Side-chain replacements in a nanobody against a sigma-70 factor

The target was a sigma-70 family RNA polymerase sigma factor from Sphingomonadaceae: MAHHHDVSSCLARFVTRMRDRVSDDICAARIERYLAKSALEDGHPSREAAGETDPGINEAVARMDALTRGILILVVSQKMSVSEVARRFRMSEERVCRHFRRAVEMVAMGREDGSCN

The starting nanobody, numbered sequentially like the target, was: QVQLQESGGGLVQAGGSLRLSCAASGSIFSSNIMGWYRQAPGKQRELVAVILDDLTLYADSVKGRFTISRDNAKNTVYLQMDSLRPEDTAVYYCNALNFLSTRFDYWGQGTQVTVSS

Here is the predicted structure of the unmutated complex.
Amino acid sequence: MAHHHDVSSCLARFVTRMRDRVSDDICAARIERYLAKSALEDGHPSREAAGETDPGINEAVARMDALTRGILILVVSQKMSVSEVARRFRMSEERVCRHFRRAVEMVAMGREDGSCN
Amino acid sequence: QVQLQESGGGLVQAGGSLRLSCAASGSIFSSNIMGWYRQAPGKQRELVAVILDDLTLYADSVKGRFTISRDNAKNTVYLQMDSLRPEDTAVYYCNALNFLSTRFDYWGQGTQVTVSS
């Protein structure tokens, strides 16, 4: 028998998850726009970025949410500091670090796949 | 063939210091995010610190006490551990992550750090 508190807790958790997803999508879109603009200004085709991708990298990266993947690319490929990512894409340094740590953990230890029993 | 080799572990009293070293082949070292991870008995392996160029990241539990650094001439990554506590007792592993290849299996064999109270 469900109590009122159990229902409220589920709804609060759901609303928080939806809000976080929307915020992540906005930041990811900013990063994608930046990366697309940088590719045009560089004029060089990137074999890793343009379409020839290492299958092992794709598999780990494909499991990442878009914001985590975007931050990984900025830090690893674009060599941006945490401060620069935070400033350019209007997020806290803590949030940038959290996503970068998540990306490293997913690749290094196979962590965090939407688990289902 | 050993591709990452840790050294510098041992037994130390609380409040003491140790410096871990991880020697890597040049191709592994230059192409990768280098890092230190640890696993205490009965716990999951956790990230301690990573370094990519000048970017460093630390677990919250070690910030201000541990310092990761690299010597590119020696293809070596260091973890300076100061103000050691008994909860830092673990096997410490060096790791190299390469997001451009199909495999990220470059782990050392581990070095034991034991901090006595």

All structures and outcomes here were computed, and none was measured.

The mutant L52N/L100D was predicted to bind worse than the starting design, the incumbent. The leucines, in CDR2 and CDR3, had only grazed target V75/V76 and D54, respectively. The mutant could not be placed confidently; a new aspartate near target D54 may have been repelled.

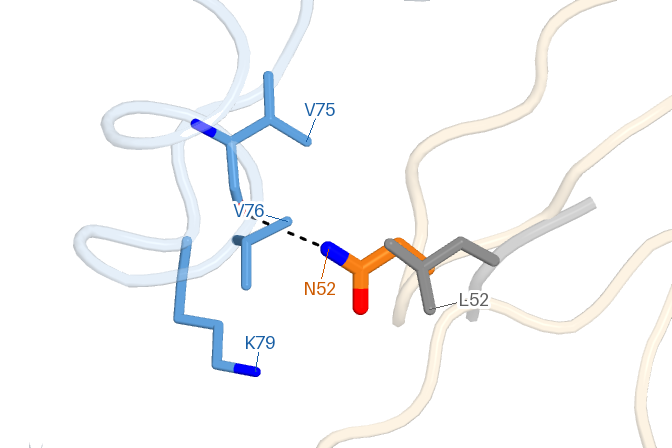
L52N near target V75, V76 and K79, with the old side chain gray, the new one orange and target residues blue. Here and below, any dashes link polar atoms that lie close in one sampled model; some don't hold up in repeat predictions, and the text doesn't count them.

L57M was inferior by the score. Binder L57, in CDR2, had rested against target C97 and F100. Methionine gave no reliable pose, suggesting that a longer, more flexible chain suited this helical surface poorly.

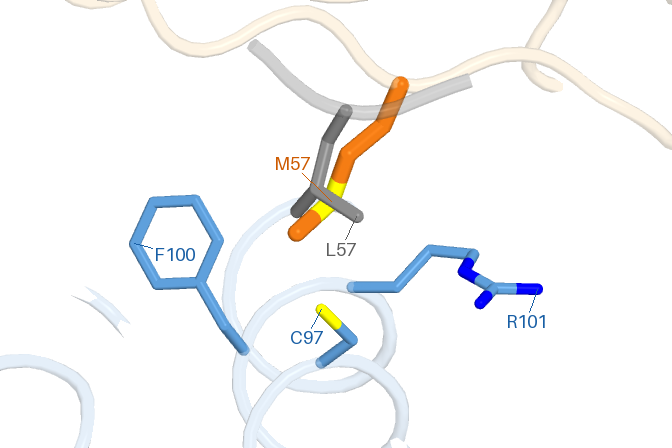
L57M with target C97, F100 and R101.

For D53S/L57F, predicted binding was far worse, and the pose was uncertain. Serine could not keep binder D53's salt bridge to target K79, while phenylalanine added bulk beside target C97 and F100. Either could have been responsible.

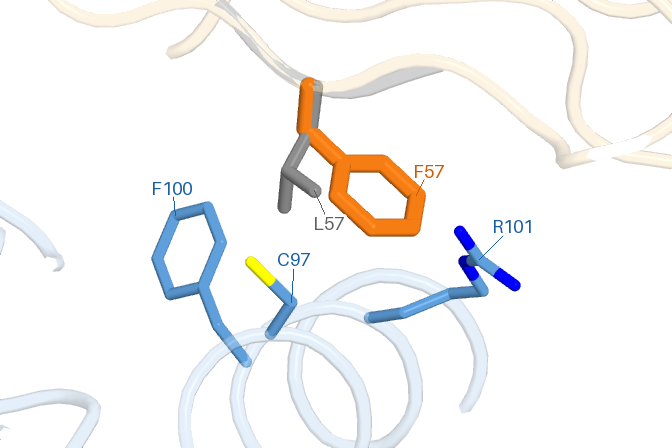
L57F, overlaid on the earlier pose, with target C97, F100 and R101.

L57F/L97A also proved far inferior by the score, with no dependable placement. Besides introducing the same ring, it shortened CDR3 residue L97, which had lain against target V107 and A108. Alanine may have left that patch uncovered.

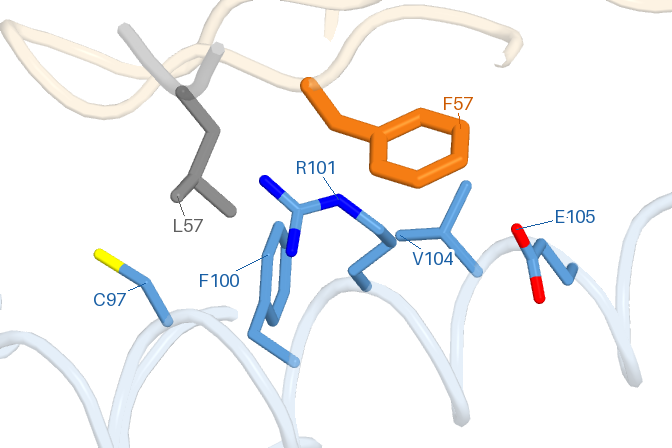
L57F with target C97, F100, R101, V104 and E105.

V50Y/L97F was predicted to bind far worse. Binder V50, in CDR2, had just brushed target V104, close to L97's partners V107 and A108. No convincing pose emerged, perhaps because the rings crowded this face of the helix.

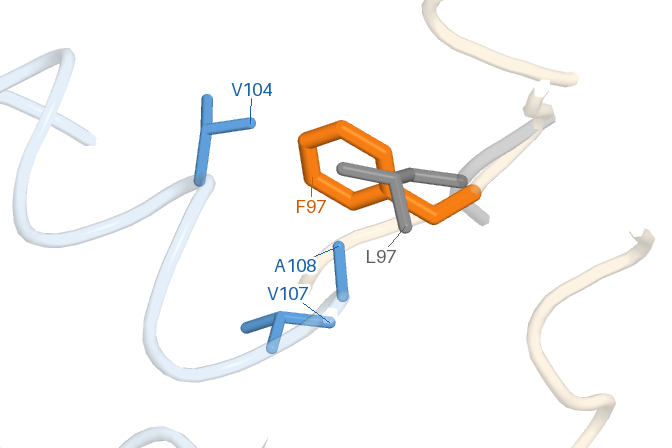
L97F, overlaid on the earlier pose, with target V104, V107 and A108.

L97I was superior by the score and became the incumbent. Isoleucine kept the contacts with target V107 and A108, while binder I33 and L55 gained packing against target V104 and V82, respectively. Branching nearer the backbone may have seated the whole binder more snugly.

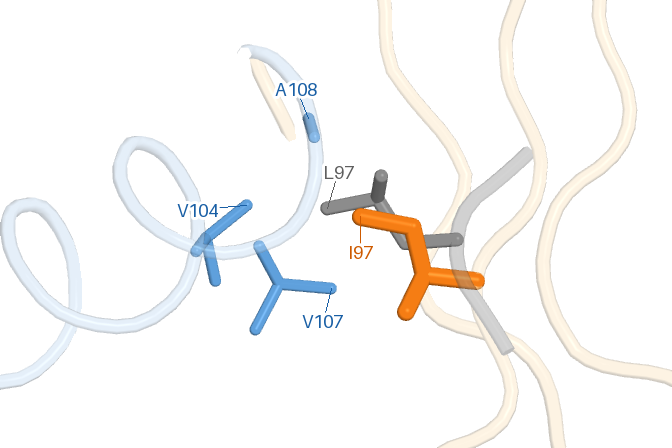
L97I with target V104, V107 and A108.

L57F/I97L was predicted to bind far worse than this incumbent, whose L57 contacted target C97, F100 and R101. Restoring leucine at binder position 97 made the mutant simply the starting design plus L57F. Since the start had a credible pose and this mutant did not, the ring itself appeared poorly tolerated.

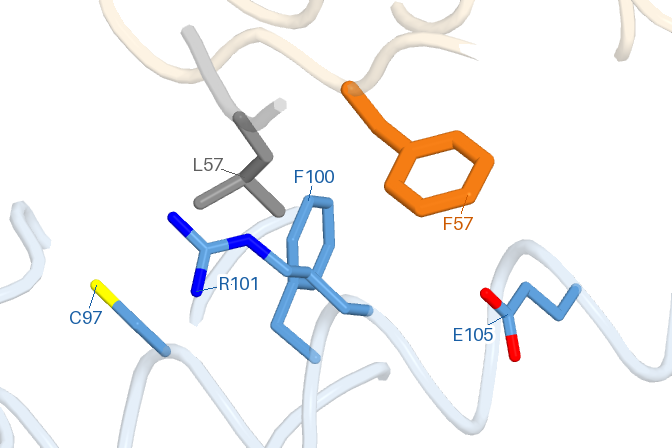
L57F with target C97, F100, R101 and E105.

By the score, L52V/F99L was inferior. Binder F99, in CDR3, had spanned target I57, L72, V76 and V107; in a shifted pose, leucine reached only L72 and V76. Binder V52 settled against target F100, which apparently did not compensate.

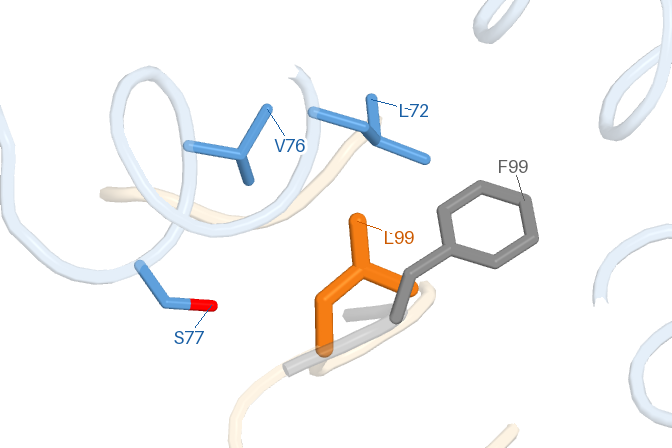
F99L with target L72, V76 and S77, the old binder overlaid on the new pose.

T102P made predicted binding far worse and left the pose unresolved. This CDR3 threonine had no persistent contact in the incumbent, so lost packing offered no explanation. Proline, which restricts the backbone and lacks an amide hydrogen, may have distorted the loop.

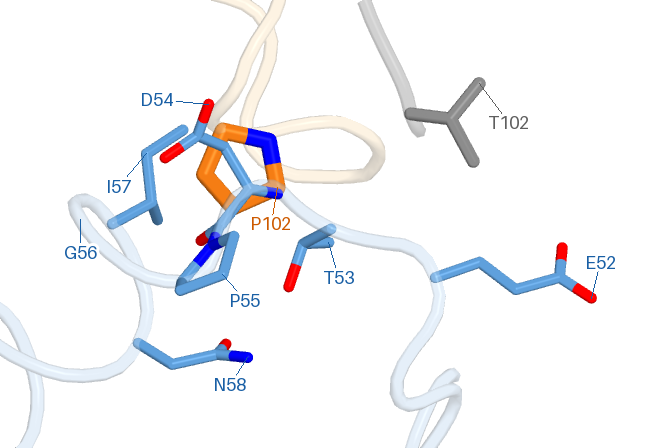
T102P, overlaid on the earlier pose, beside target E52 through N58.

The mutant L57D/T102G was far inferior by the score and lacked a trustworthy pose. Aspartate put a charge where leucine had met target C97, F100 and R101, and glycine may have loosened CDR3. Their effects could not be separated.

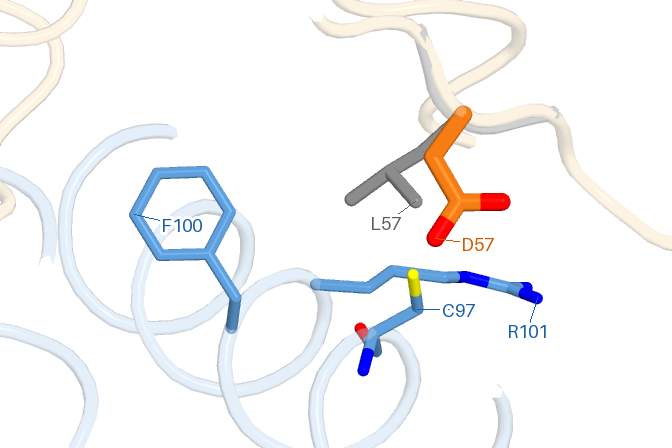
L57D, overlaid on the earlier pose, with target C97, F100 and R101.

I33V/L57V was predicted to bind better, and both replacements passed into the new incumbent. Binder V33, in CDR1, still met target V104, while V57 kept target C97 and R101 but lost F100. The contacts did not explain the gain, although compact hydrophobic side chains may have fitted more easily.

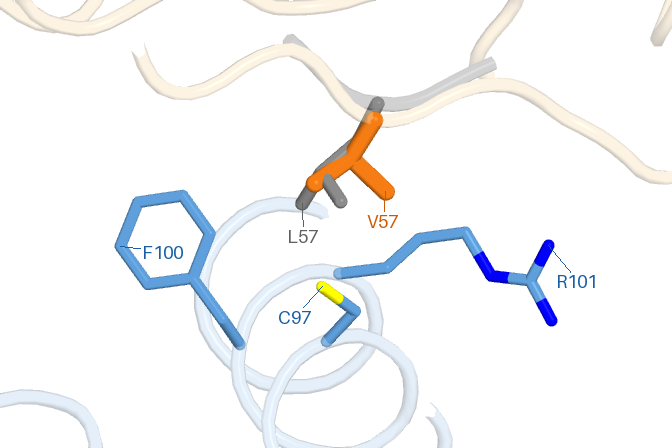
L57V with target C97, F100 and R101.

F99L alone was inferior by the score. Leucine retained target L72, V76 and V107 and added F100 and V104, but binder framework residue W107 lost target A108. The broad ring may have filled the hydrophobic site better, even though leucine touched more neighbors.

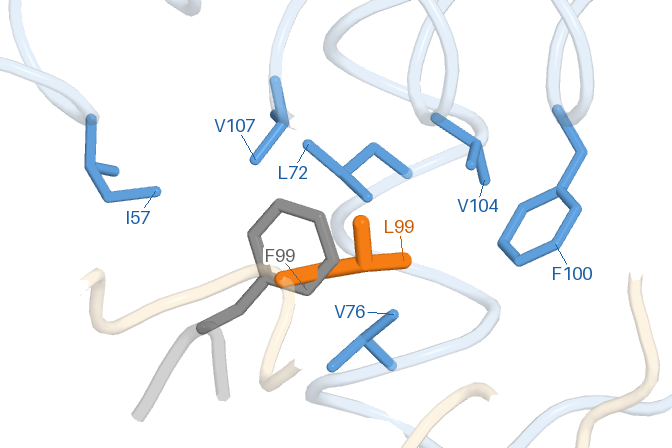
F99L with target I57, L72, V76, F100, V104 and V107.

With L55Y, the nanobody was predicted to bind far worse. This CDR2 leucine had nestled against target V82 and F100. Tyrosine yielded no reliable placement, perhaps because its ring was too large or its hydroxyl poorly accommodated.

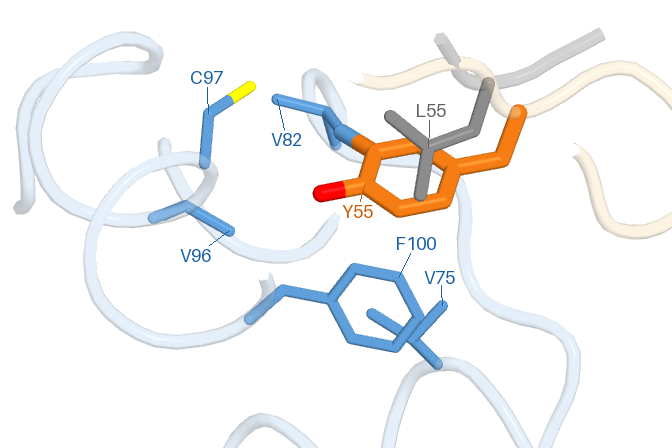
L55Y with target V75, V82, V96, C97 and F100.

S31Q left the score essentially unchanged, and the incumbent stayed. The CDR1 serine had only skimmed target K79, and glutamine found no lasting partner, consistent with a peripheral position. Binder L100 gained contact with target S77, without evident benefit.

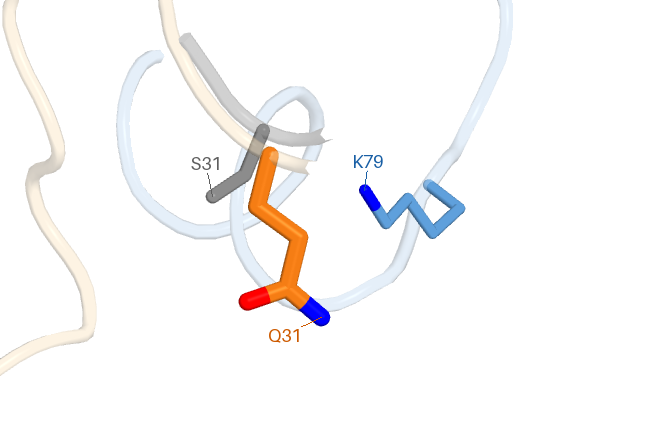
S31Q with target K79.

S101N/D105R, both in CDR3, was superior by the score and became the incumbent. Binder residue 101 merely traded a glancing contact with target D54 for one with A50. Binder D105 had lacked a steady partner, but arginine formed a salt bridge with target D54, lay against G56, I57 and V107, and hydrogen-bonded to the backbone of V107, G110 and R111. Binder R103 also gained a backbone hydrogen bond with target D54, and V57 regained target F100. Arginine's network plausibly drove the gain, though neither replacement was tested alone.

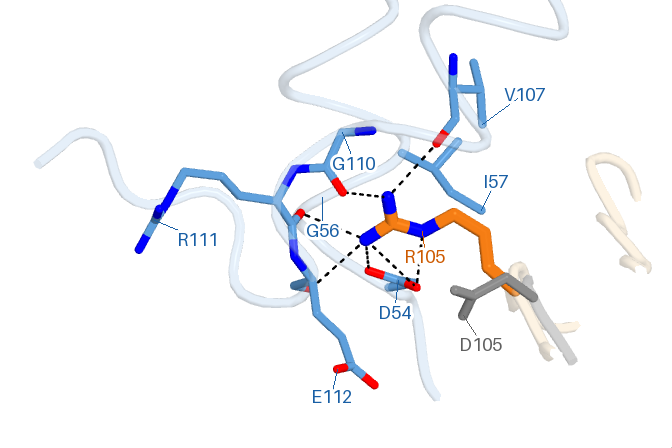
D105R with target D54, G56, I57, V107, G110, R111 and E112.

I97P/R105Q was predicted to bind far worse. Proline lost isoleucine's hold on target V107 and A108, and neutral glutamine offered only a hydrogen bond to target R111 in place of arginine's network. The pose shifted, and binder V33, L52 and R103 lost contacts too. Both replacements probably contributed.

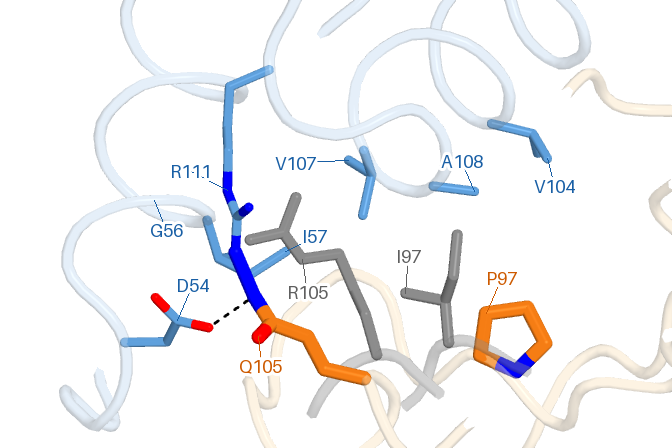
R105Q and I97P with target D54, G56, I57, V104, V107, A108 and R111.

V50T/R105K was about level by the score and was not carried forward. Threonine, like valine, grazed target F100 and V104. Lysine preserved the salt bridge to target D54 and hydrogen-bonded to the backbone of target V107 and A108, suggesting that either long, positive side chain could serve.

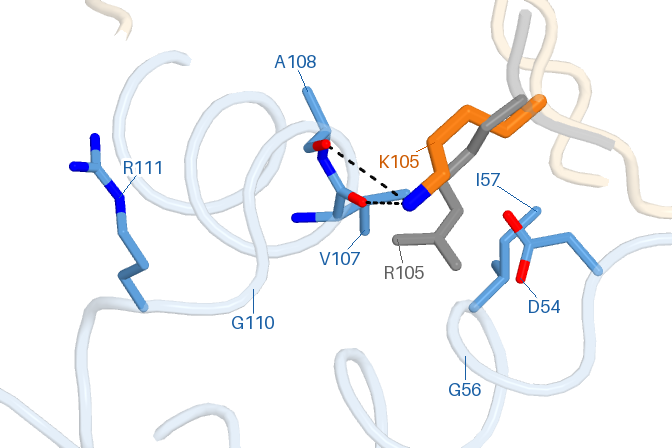
R105K with target D54, G56, I57, V107, A108, G110 and R111.

The best design carried I33V/L57V/L97I/S101N/D105R and was predicted to bind far better than the start, with moderate confidence in its interface. Its sequence was: QVQLQESGGGLVQAGGSLRLSCAASGSIFSSNVMGWYRQAPGKQRELVAVILDDLTVYADSVKGRFTISRDNAKNTVYLQMDSLRPEDTAVYYCNAINFLNTRFRYWGQGTQVTVSS

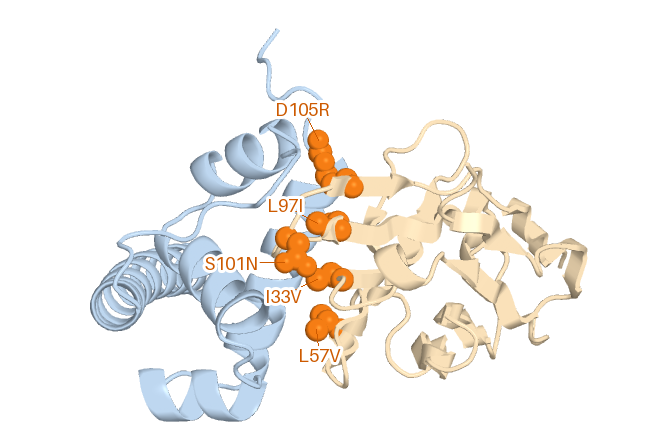
The final complex, with the target pale blue, the binder pale orange and side chains differing from the start as orange spheres.

The predictions favored compact hydrophobic side chains against the target's helices: binder V33 on target V104, V57 on F100 and R101, I97 on V107 and A108, and L55 on V82 and F100. The ring of binder F99 was preferred to leucine against target I57, L72, V76 and V107. At binder position 105, the models favored arginine or lysine, able to reach both target D54 and the backbone near V107. Framework residues, never varied, completed the interface, with binder Y37 and W107 against target A108 and M109, and binder D60 paired with target R101.

The predictions argued against tyrosine at binder position 55, methionine or phenylalanine at 57, and proline at 102. Aspartate at 57, tyrosine at 50, alanine, phenylalanine or proline at 97, and glutamine at 105 were also suspect, though each appeared only alongside another replacement.